Substitutions in a minibinder against a Faecalibacterium TetR/AcrR regulator

The target was a TetR/AcrR family transcriptional regulator from Faecalibacterium, possibly a single domain of the protein. Its site was a largely hydrophobic surface formed by several helices and adjoining loops, with a few charged and polar residues.

Target sequence: MKQTAPSVSPMSNEARNSYVIGQITDALLGLLRSKPIEEVSISELCSAAGVGRASFYRNFASKEAVLQRQDEVLLRQWQKDYDAAKAQDEAAGREPVNLMVSLLLFYKEHRDFYTLVYRNDSRILLDTILKVCGLTPEDANAVAYAKAFIAYGIYGAVSEWIGRGMTESAEELAALMAQSQQPQA

Starting minibinder, 63 residues: MSEFSRDILEFMAIGYAFRTRLVYARIEKYPGNYSPEQVKKIEDFEQAVKDYLDEEFEKVDAQ

A model of the two together, with the target as the first chain:
Amino acid sequence: MKQTAPSVSPMSNEARNSYVIGQITDALLGLLRSKPIEEVSISELCSAAGVGRASFYRNFASKEAVLQRQDEVLLRQWQKDYDAAKAQDEAAGREPVNLMVSLLLFYKEHRDFYTLVYRNDSRILLDTILKVCGLTPEDANAVAYAKAFIAYGIYGAVSEWIGRGMTESAEELAALMAQSQQPQA
Amino acid sequence: MSEFSRDILEFMAIGYAFRTRLVYARIEKYPGNYSPEQVKKIEDFEQAVKDYLDEEFEKVDAQ
């Protein structure tokens, strides 16, 4: 019987899991281009990804969790890049790019994914904005309501912009949102 | 001590400015939907949100 003789190093357990997660994610995003997430069965998703149902459930509790995890991966990368750019600008004495513009540029950079998120589970967008605004279960009710009021405003603008095809630049949308305390003379 | 850095507070201030503009635009567009008492309650709540943000900015400015 012929031995397996790889010319490349065997994948680690972490690399194998990352590969399977990537296959499931790509398969789900592909299916969502043609139908809503409610119409995607776990069997269909696993078949499209080329993985067994056991492999799926080892990595995800649900198909919705696949979108949530991909969002977390992308946001983690964005947060690292934002923090590094902010530190670099501060060290050079430059004014850093504001957080709103940075986040909107990030959504625009990943527009294919965030269009599917908008269509299928827009709560993911809201949850990100609520987290940036620091809403926690430990907040006093009045504080929680203040943070929610703010976050829903941002969510409304961002989700509508995504749903309409992100036609304004990040800077244009941020400026539009910032302009609301104008005196009515 | 603020729970927020200045960049997060500025992000929230943009959201506040936008949200309040939408609220007042709707009141202006549909004035028959709102009594003066309801408008006052809306104004009071929005002022409370502004006061919260102002307090947090003061904490950041004191650091």

The binder engaged this site mainly through two helices. Helix 1 made most of the contacts, while helix 2 lay against the target between Val143 and Ile150. All structures were computed, and each outcome reflects a prediction about the interface rather than a measured affinity. Every variant was built on the current lead, initially the starting design, and compared with it.

1. D7A replaced a helix 1 aspartate that formed a hydrogen bond with target Tyr82 and a salt bridge with target Lys86. The variant was predicted to bind far worse and was dropped. It could not be placed on the target with confidence. Alanine can make neither polar interaction, so the aspartate probably anchored this end of the helix.

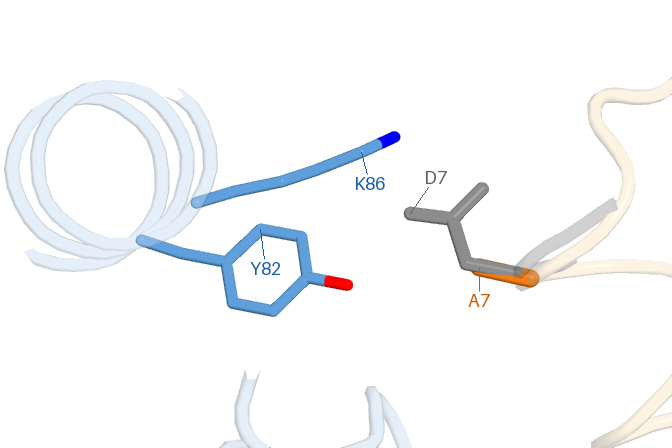
D7A laid onto the earlier design's pose, with the old side chain in gray, the new one in orange, and target Tyr82 and Lys86 in blue. These views use one predicted model apiece and draw its polar contacts as dashes; only those that persist from model to model count as bonds in the text.

2. R21H changed a helix 1 arginine that hydrogen-bonded to the target backbone at Leu176 and Gln179 and rested against Gln179. The computed verdict was a loss, and Arg21 stayed. Histidine instead contacted target Ser180 and bonded to its backbone, while the backbone hydrogen bond between binder Phe18 and target Met177 disappeared. The shorter side chain probably could not hold this stretch of the target in the same arrangement.

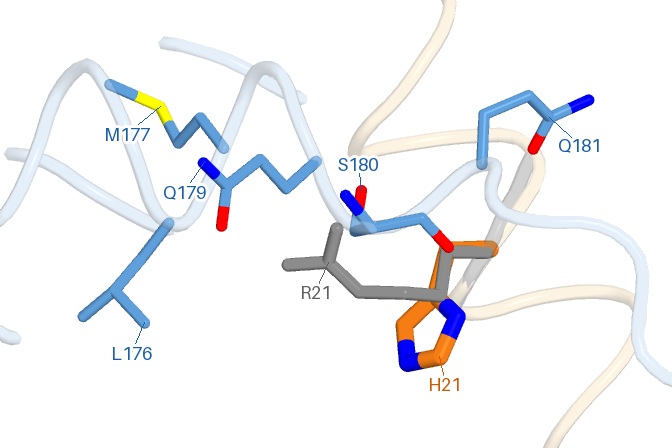
R21H beside target Leu176, Met177, Gln179, Ser180 and Gln181.

3. F18L removed a helix 1 ring that lay against target Gly153, Ala157 and Met177, at a position also joined to Met177 by a backbone hydrogen bond. On this prediction, binding would be far weaker, so Phe18 was retained. No reliable binding arrangement emerged. Leucine is also hydrophobic, which suggested that the size or flat shape of the ring mattered.

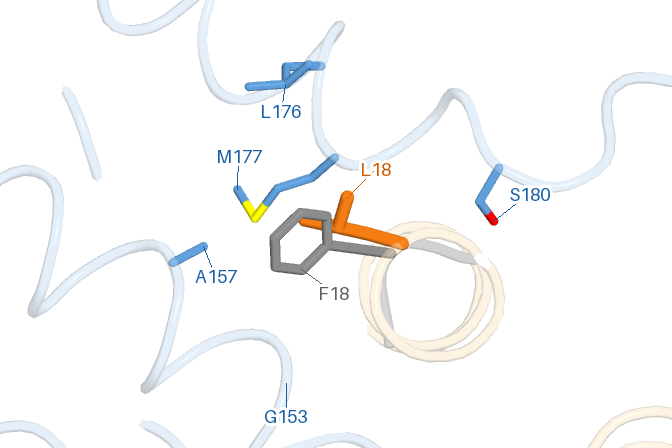
F18L superimposed on the earlier design's pose, near target Gly153, Ala157 and Met177.

4. R19N and E43H were made together. Arg19, in helix 1, contacted target Phe149 and Gly153 and hydrogen-bonded to the Phe149 backbone; Glu43, in helix 2, had no persistent target contact. Set against the current lead, the variant was superior in predicted binding and replaced it. Asn19 preserved the arginine's interactions, His43 gained none, and binder Tyr16, Thr20 and Glu46 lost their packing against target Phe149. A compact, neutral hydrogen-bond donor may have suited this hydrophobic patch, but the contacts did not explain the gain, and neither substitution was tested alone.

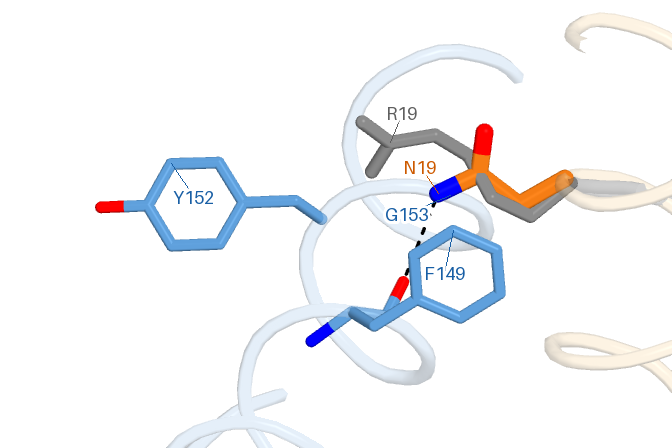
R19N with target Phe149, Tyr152 and Gly153.

5. Y16L and F45Y altered both helices. Binder Tyr16 only grazed target Phe149 and Ile150, whereas binder Phe45 packed against target Tyr145 and Phe149. This variant was modelled as binding far worse and was discarded. Both new residues contacted Phe149, but Tyr45 traded packing against Tyr145 for a hydrogen bond to its backbone. Accommodating the hydroxyl may have spoiled a useful aromatic contact, although Leu16 could also have been responsible.

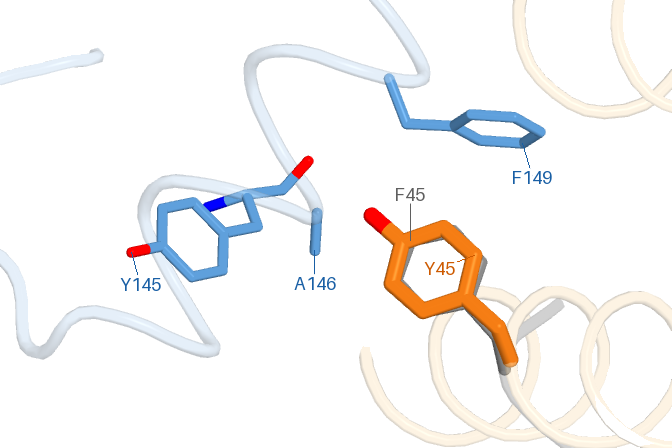
F45Y next to target Tyr145, Ala146 and Phe149.

6. M12I and A17T both fell in helix 1. Met12 had rested on target Cys133 and Ile150, and Ala17 had lightly brushed target Met177, Ala178 and Gln179. The verdict was a large predicted loss, and neither was kept. The modelled complex was too uncertain for contacts to be assigned. Both new side chains branch at the beta carbon, which can strain a helix or crowd an interface, but their effects could not be separated.

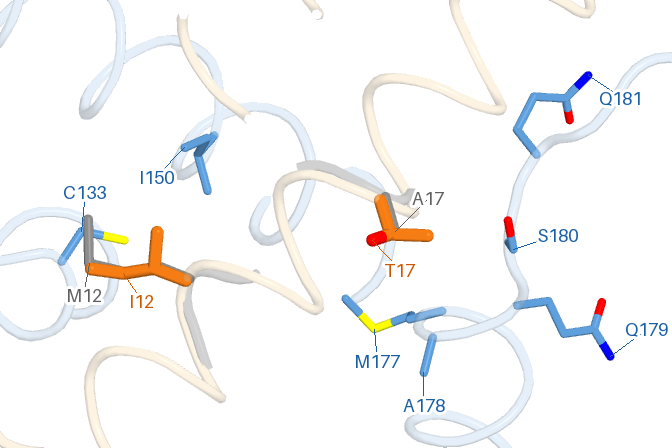
M12I and A17T with target Cys133, Ile150, Met177, Ala178 and Gln179.

7. I14A shortened a helix 1 side chain that contacted target Met100, Met177 and Ala178. By this calculation, the substitution would strengthen binding, and it entered the current lead. Ala14 still met Met177 and Ala178 but no longer packed against Met100, and binder Phe4 gained contact with target Gly134. The smaller residue may have let the helix settle more comfortably into the site.

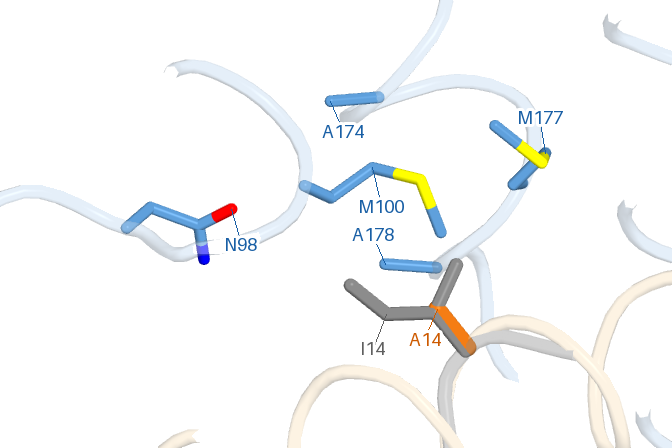
I14A among target Asn98, Met100, Ala174, Met177 and Ala178.

8. V23A and F45I were combined. Binder Val23, in helix 1, only skimmed target Phe149, while binder Phe45 lay against target Tyr145 and Phe149. Compared with the current lead, predicted binding was inferior, and the pair was set aside. Ala23 had no stable contact, and Ile45 kept Phe149 but lost Tyr145, although binder Tyr52 picked up target Ala146. As in variant 5, lost Tyr145 packing was a plausible cause, but again a second substitution prevented a firm assignment.

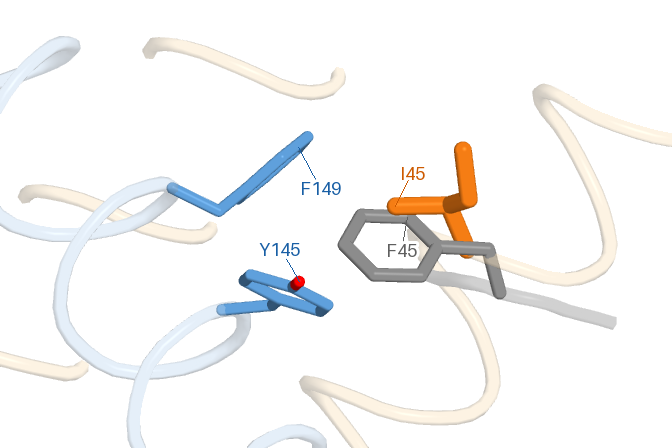
F45I beside target Tyr145 and Phe149.

9. A48S added a hydroxyl at a helix 2 position with no consistent target contact. The variant was expected to bind better and became the current lead. Ser48 did not engage the target either, but binder Tyr16 and Val23 now packed against target Phe149. Any benefit was therefore probably indirect, perhaps a small shift in how the two helices sat together.

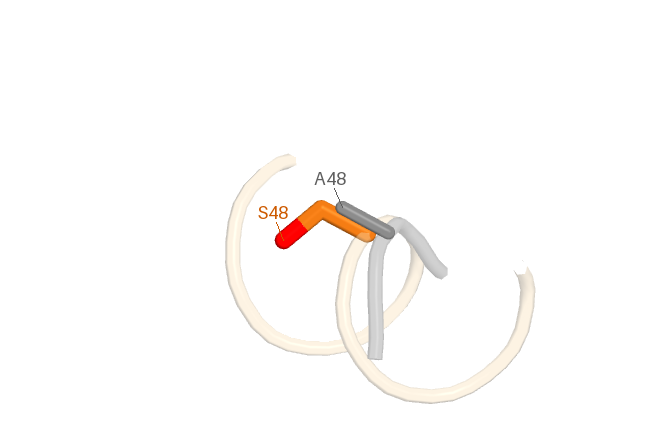
A48S, with no target residue near enough to be drawn.

10. E28A and E46I replaced two binder glutamates. Glu28, in helix 1, made no lasting target contact, and Glu46, in helix 2, only just reached target Phe149. The computed verdict was a gain, and both were carried forward. Ala28 remained uninvolved, while Ile46 packed against Phe149. A hydrocarbon side chain probably suited that aromatic surface better than a carboxylate, though a contribution from E28A could not be excluded.

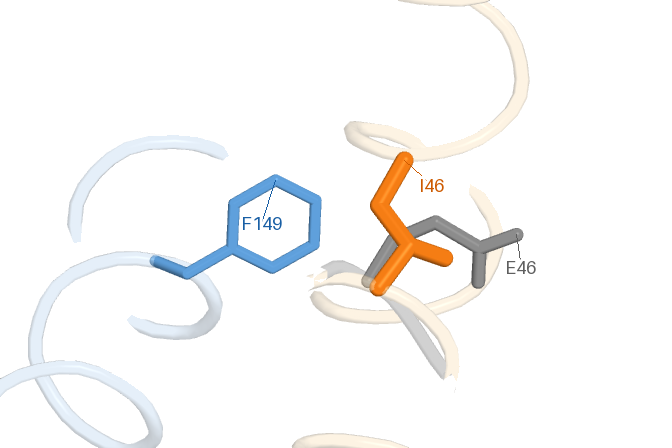
E46I alongside target Phe149.

11. Y16E put an acidic residue in place of the helix 1 tyrosine that now leaned on target Phe149. On this prediction, binding would be about the same, and the current lead was unchanged. Glu16 made only glancing contact with target Phe149 and Ile150. The tyrosine's packing seemed dispensable, perhaps because several other binder residues already covered Phe149.

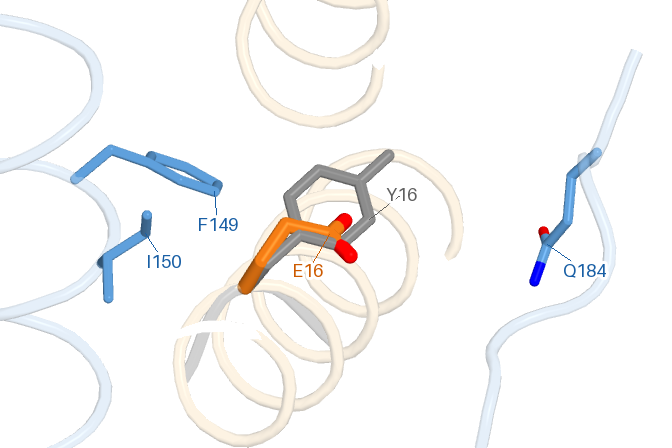
Y16E near target Phe149, Ile150 and Gln184.

12. G15L introduced a side chain where a helix 1 glycine lightly touched target Ile150, Gly153 and Ile154. Against the current lead, its computed binding was far inferior, and Gly15 stayed. No dependable placement on the target was obtained. The glycine's sparse contacts probably reflected a close approach between binder and target helices, with too little space for leucine.

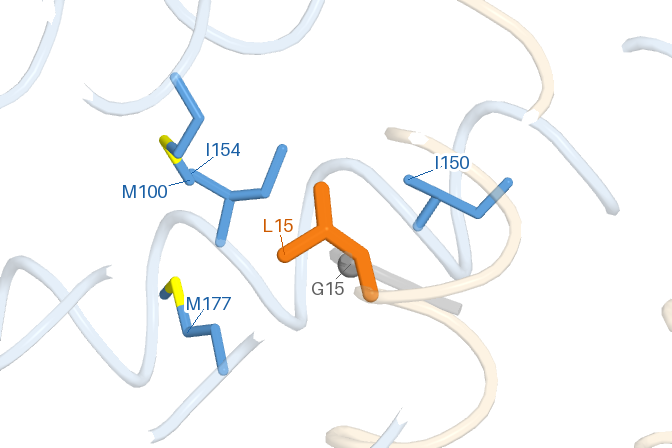
G15L with target Met100, Ile150, Ile154 and Met177.

13. F11V changed the helix 1 residue that sat among target Leu99, Met100, Leu103, Ile129, Val132, Cys133 and Ile154. The variant was predicted to bind worse and was not kept. Val11 reached only Leu99 and Met100. Binder Asp7 and Ile8 gained packing against target Leu99, and Ile8 also met target Val132, but this apparently did not make up for an underfilled hydrophobic pocket.

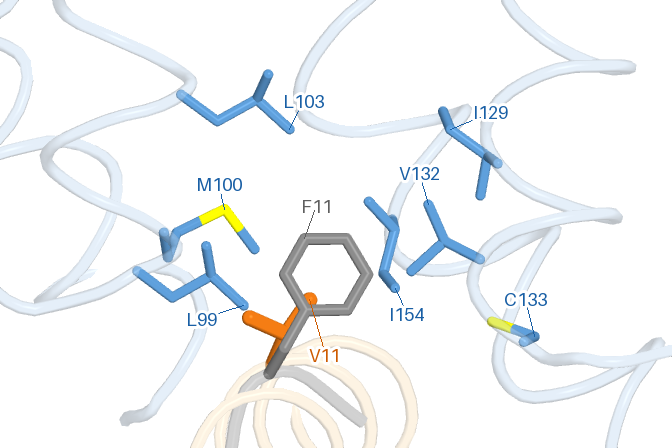
F11V among target Leu99, Met100, Leu103, Ile129, Val132, Cys133 and Ile154.

14. G15W placed tryptophan at the binder glycine that brushed target Ile150, Gly153 and Ile154. The predicted verdict was a large loss, leaving the current lead in place. The binder's position on the target became uncertain. Together with variant 12, this suggested that bulk, whether aliphatic or aromatic, kept the helices from approaching each other.

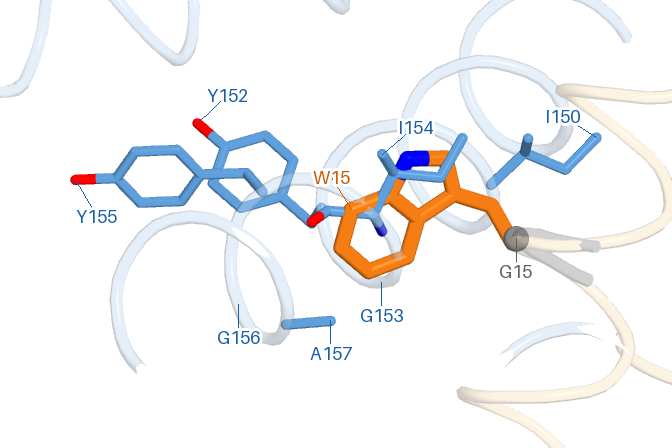
G15W laid onto the earlier design's pose, with target Ile150 and Tyr152 through Ala157.

15. N19P replaced the helix 1 asparagine that contacted target Phe149 and Gly153 and hydrogen-bonded to the Phe149 backbone. As modelled, the substitution would weaken binding, so Asn19 was retained. Pro19 kept the packing but lacked the hydrogen bond, and binder Tyr16 lost its packing against Phe149. Arginine and asparagine had both supplied that bond, so its absence was a likely cause, along with proline's tendency to distort helices.

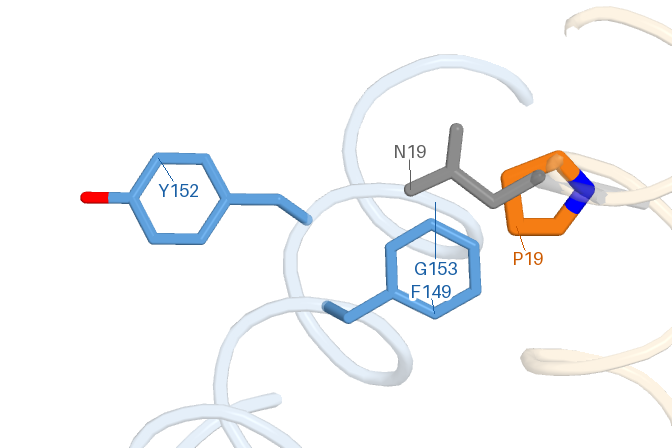
N19P beside target Phe149, Tyr152 and Gly153.

16. F18Y and K50R were introduced together. Binder Phe18 lay against target Ala157 and Met177 and shared a backbone hydrogen bond with Met177; Lys50, in helix 2, had no regular target contact. Predicted binding was indistinguishable from that of the current lead, and neither was adopted. Tyr18 kept those interactions and added target Leu176, while Arg50 gained none. Read alongside F18L, this suggested that position 18 needed an aromatic ring and could tolerate a hydroxyl.

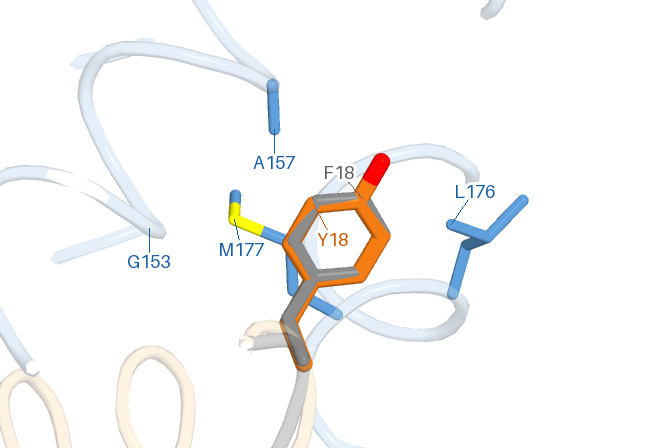
F18Y with target Gly153, Ala157, Leu176 and Met177.

The best design overall was variant 10, which carried I14A, R19N, E28A, E43H, E46I and A48S. Its predicted binding was far better than that of the starting design, and its interface was modelled with confidence.

Final sequence: MSEFSRDILEFMAAGYAFNTRLVYARIAKYPGNYSPEQVKKIHDFIQSVKDYLDEEFEKVDAQ

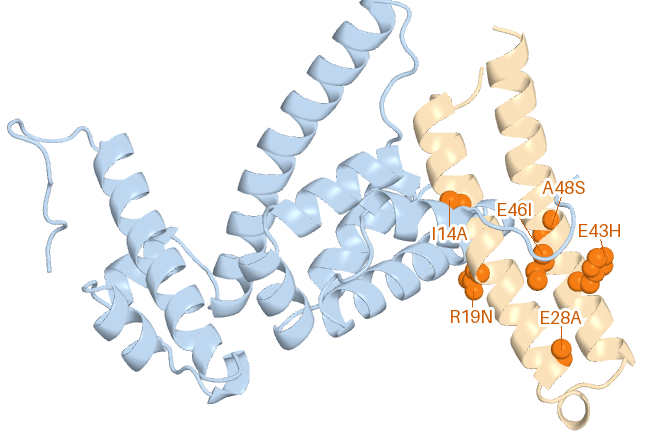
The whole final complex, with the target in pale blue, the binder in pale orange, and side chains that differ from the start as orange spheres.

Along binder helix 1, the predictions favored aspartate at position 7 for target Tyr82 and Lys86, a large hydrophobic ring at 11 for the pocket around target Leu103 and Val132, and an aromatic residue at 18 against target Ala157 and Met177. Between these rings they favored small residues, Ala14 and Gly15. Binder Asn19 and the long Arg21 supplied hydrogen bonds to the target backbone.

On helix 2, the predictions favored nonpolar cover for target Tyr145 and Phe149 from binder Phe45 and Ile46, though both positions were changed only in paired substitutions. Binder Val49, Tyr52 and Leu53 extended this surface but were never varied, and Ser48 appeared to help indirectly.

The changes to avoid in the binder, on these predictions, were bulk at position 15, smaller aliphatic residues at 11 or 18, removal of the Asp7 carboxylate, proline at 19, histidine at 21, and the combination of Ile12 and Thr17.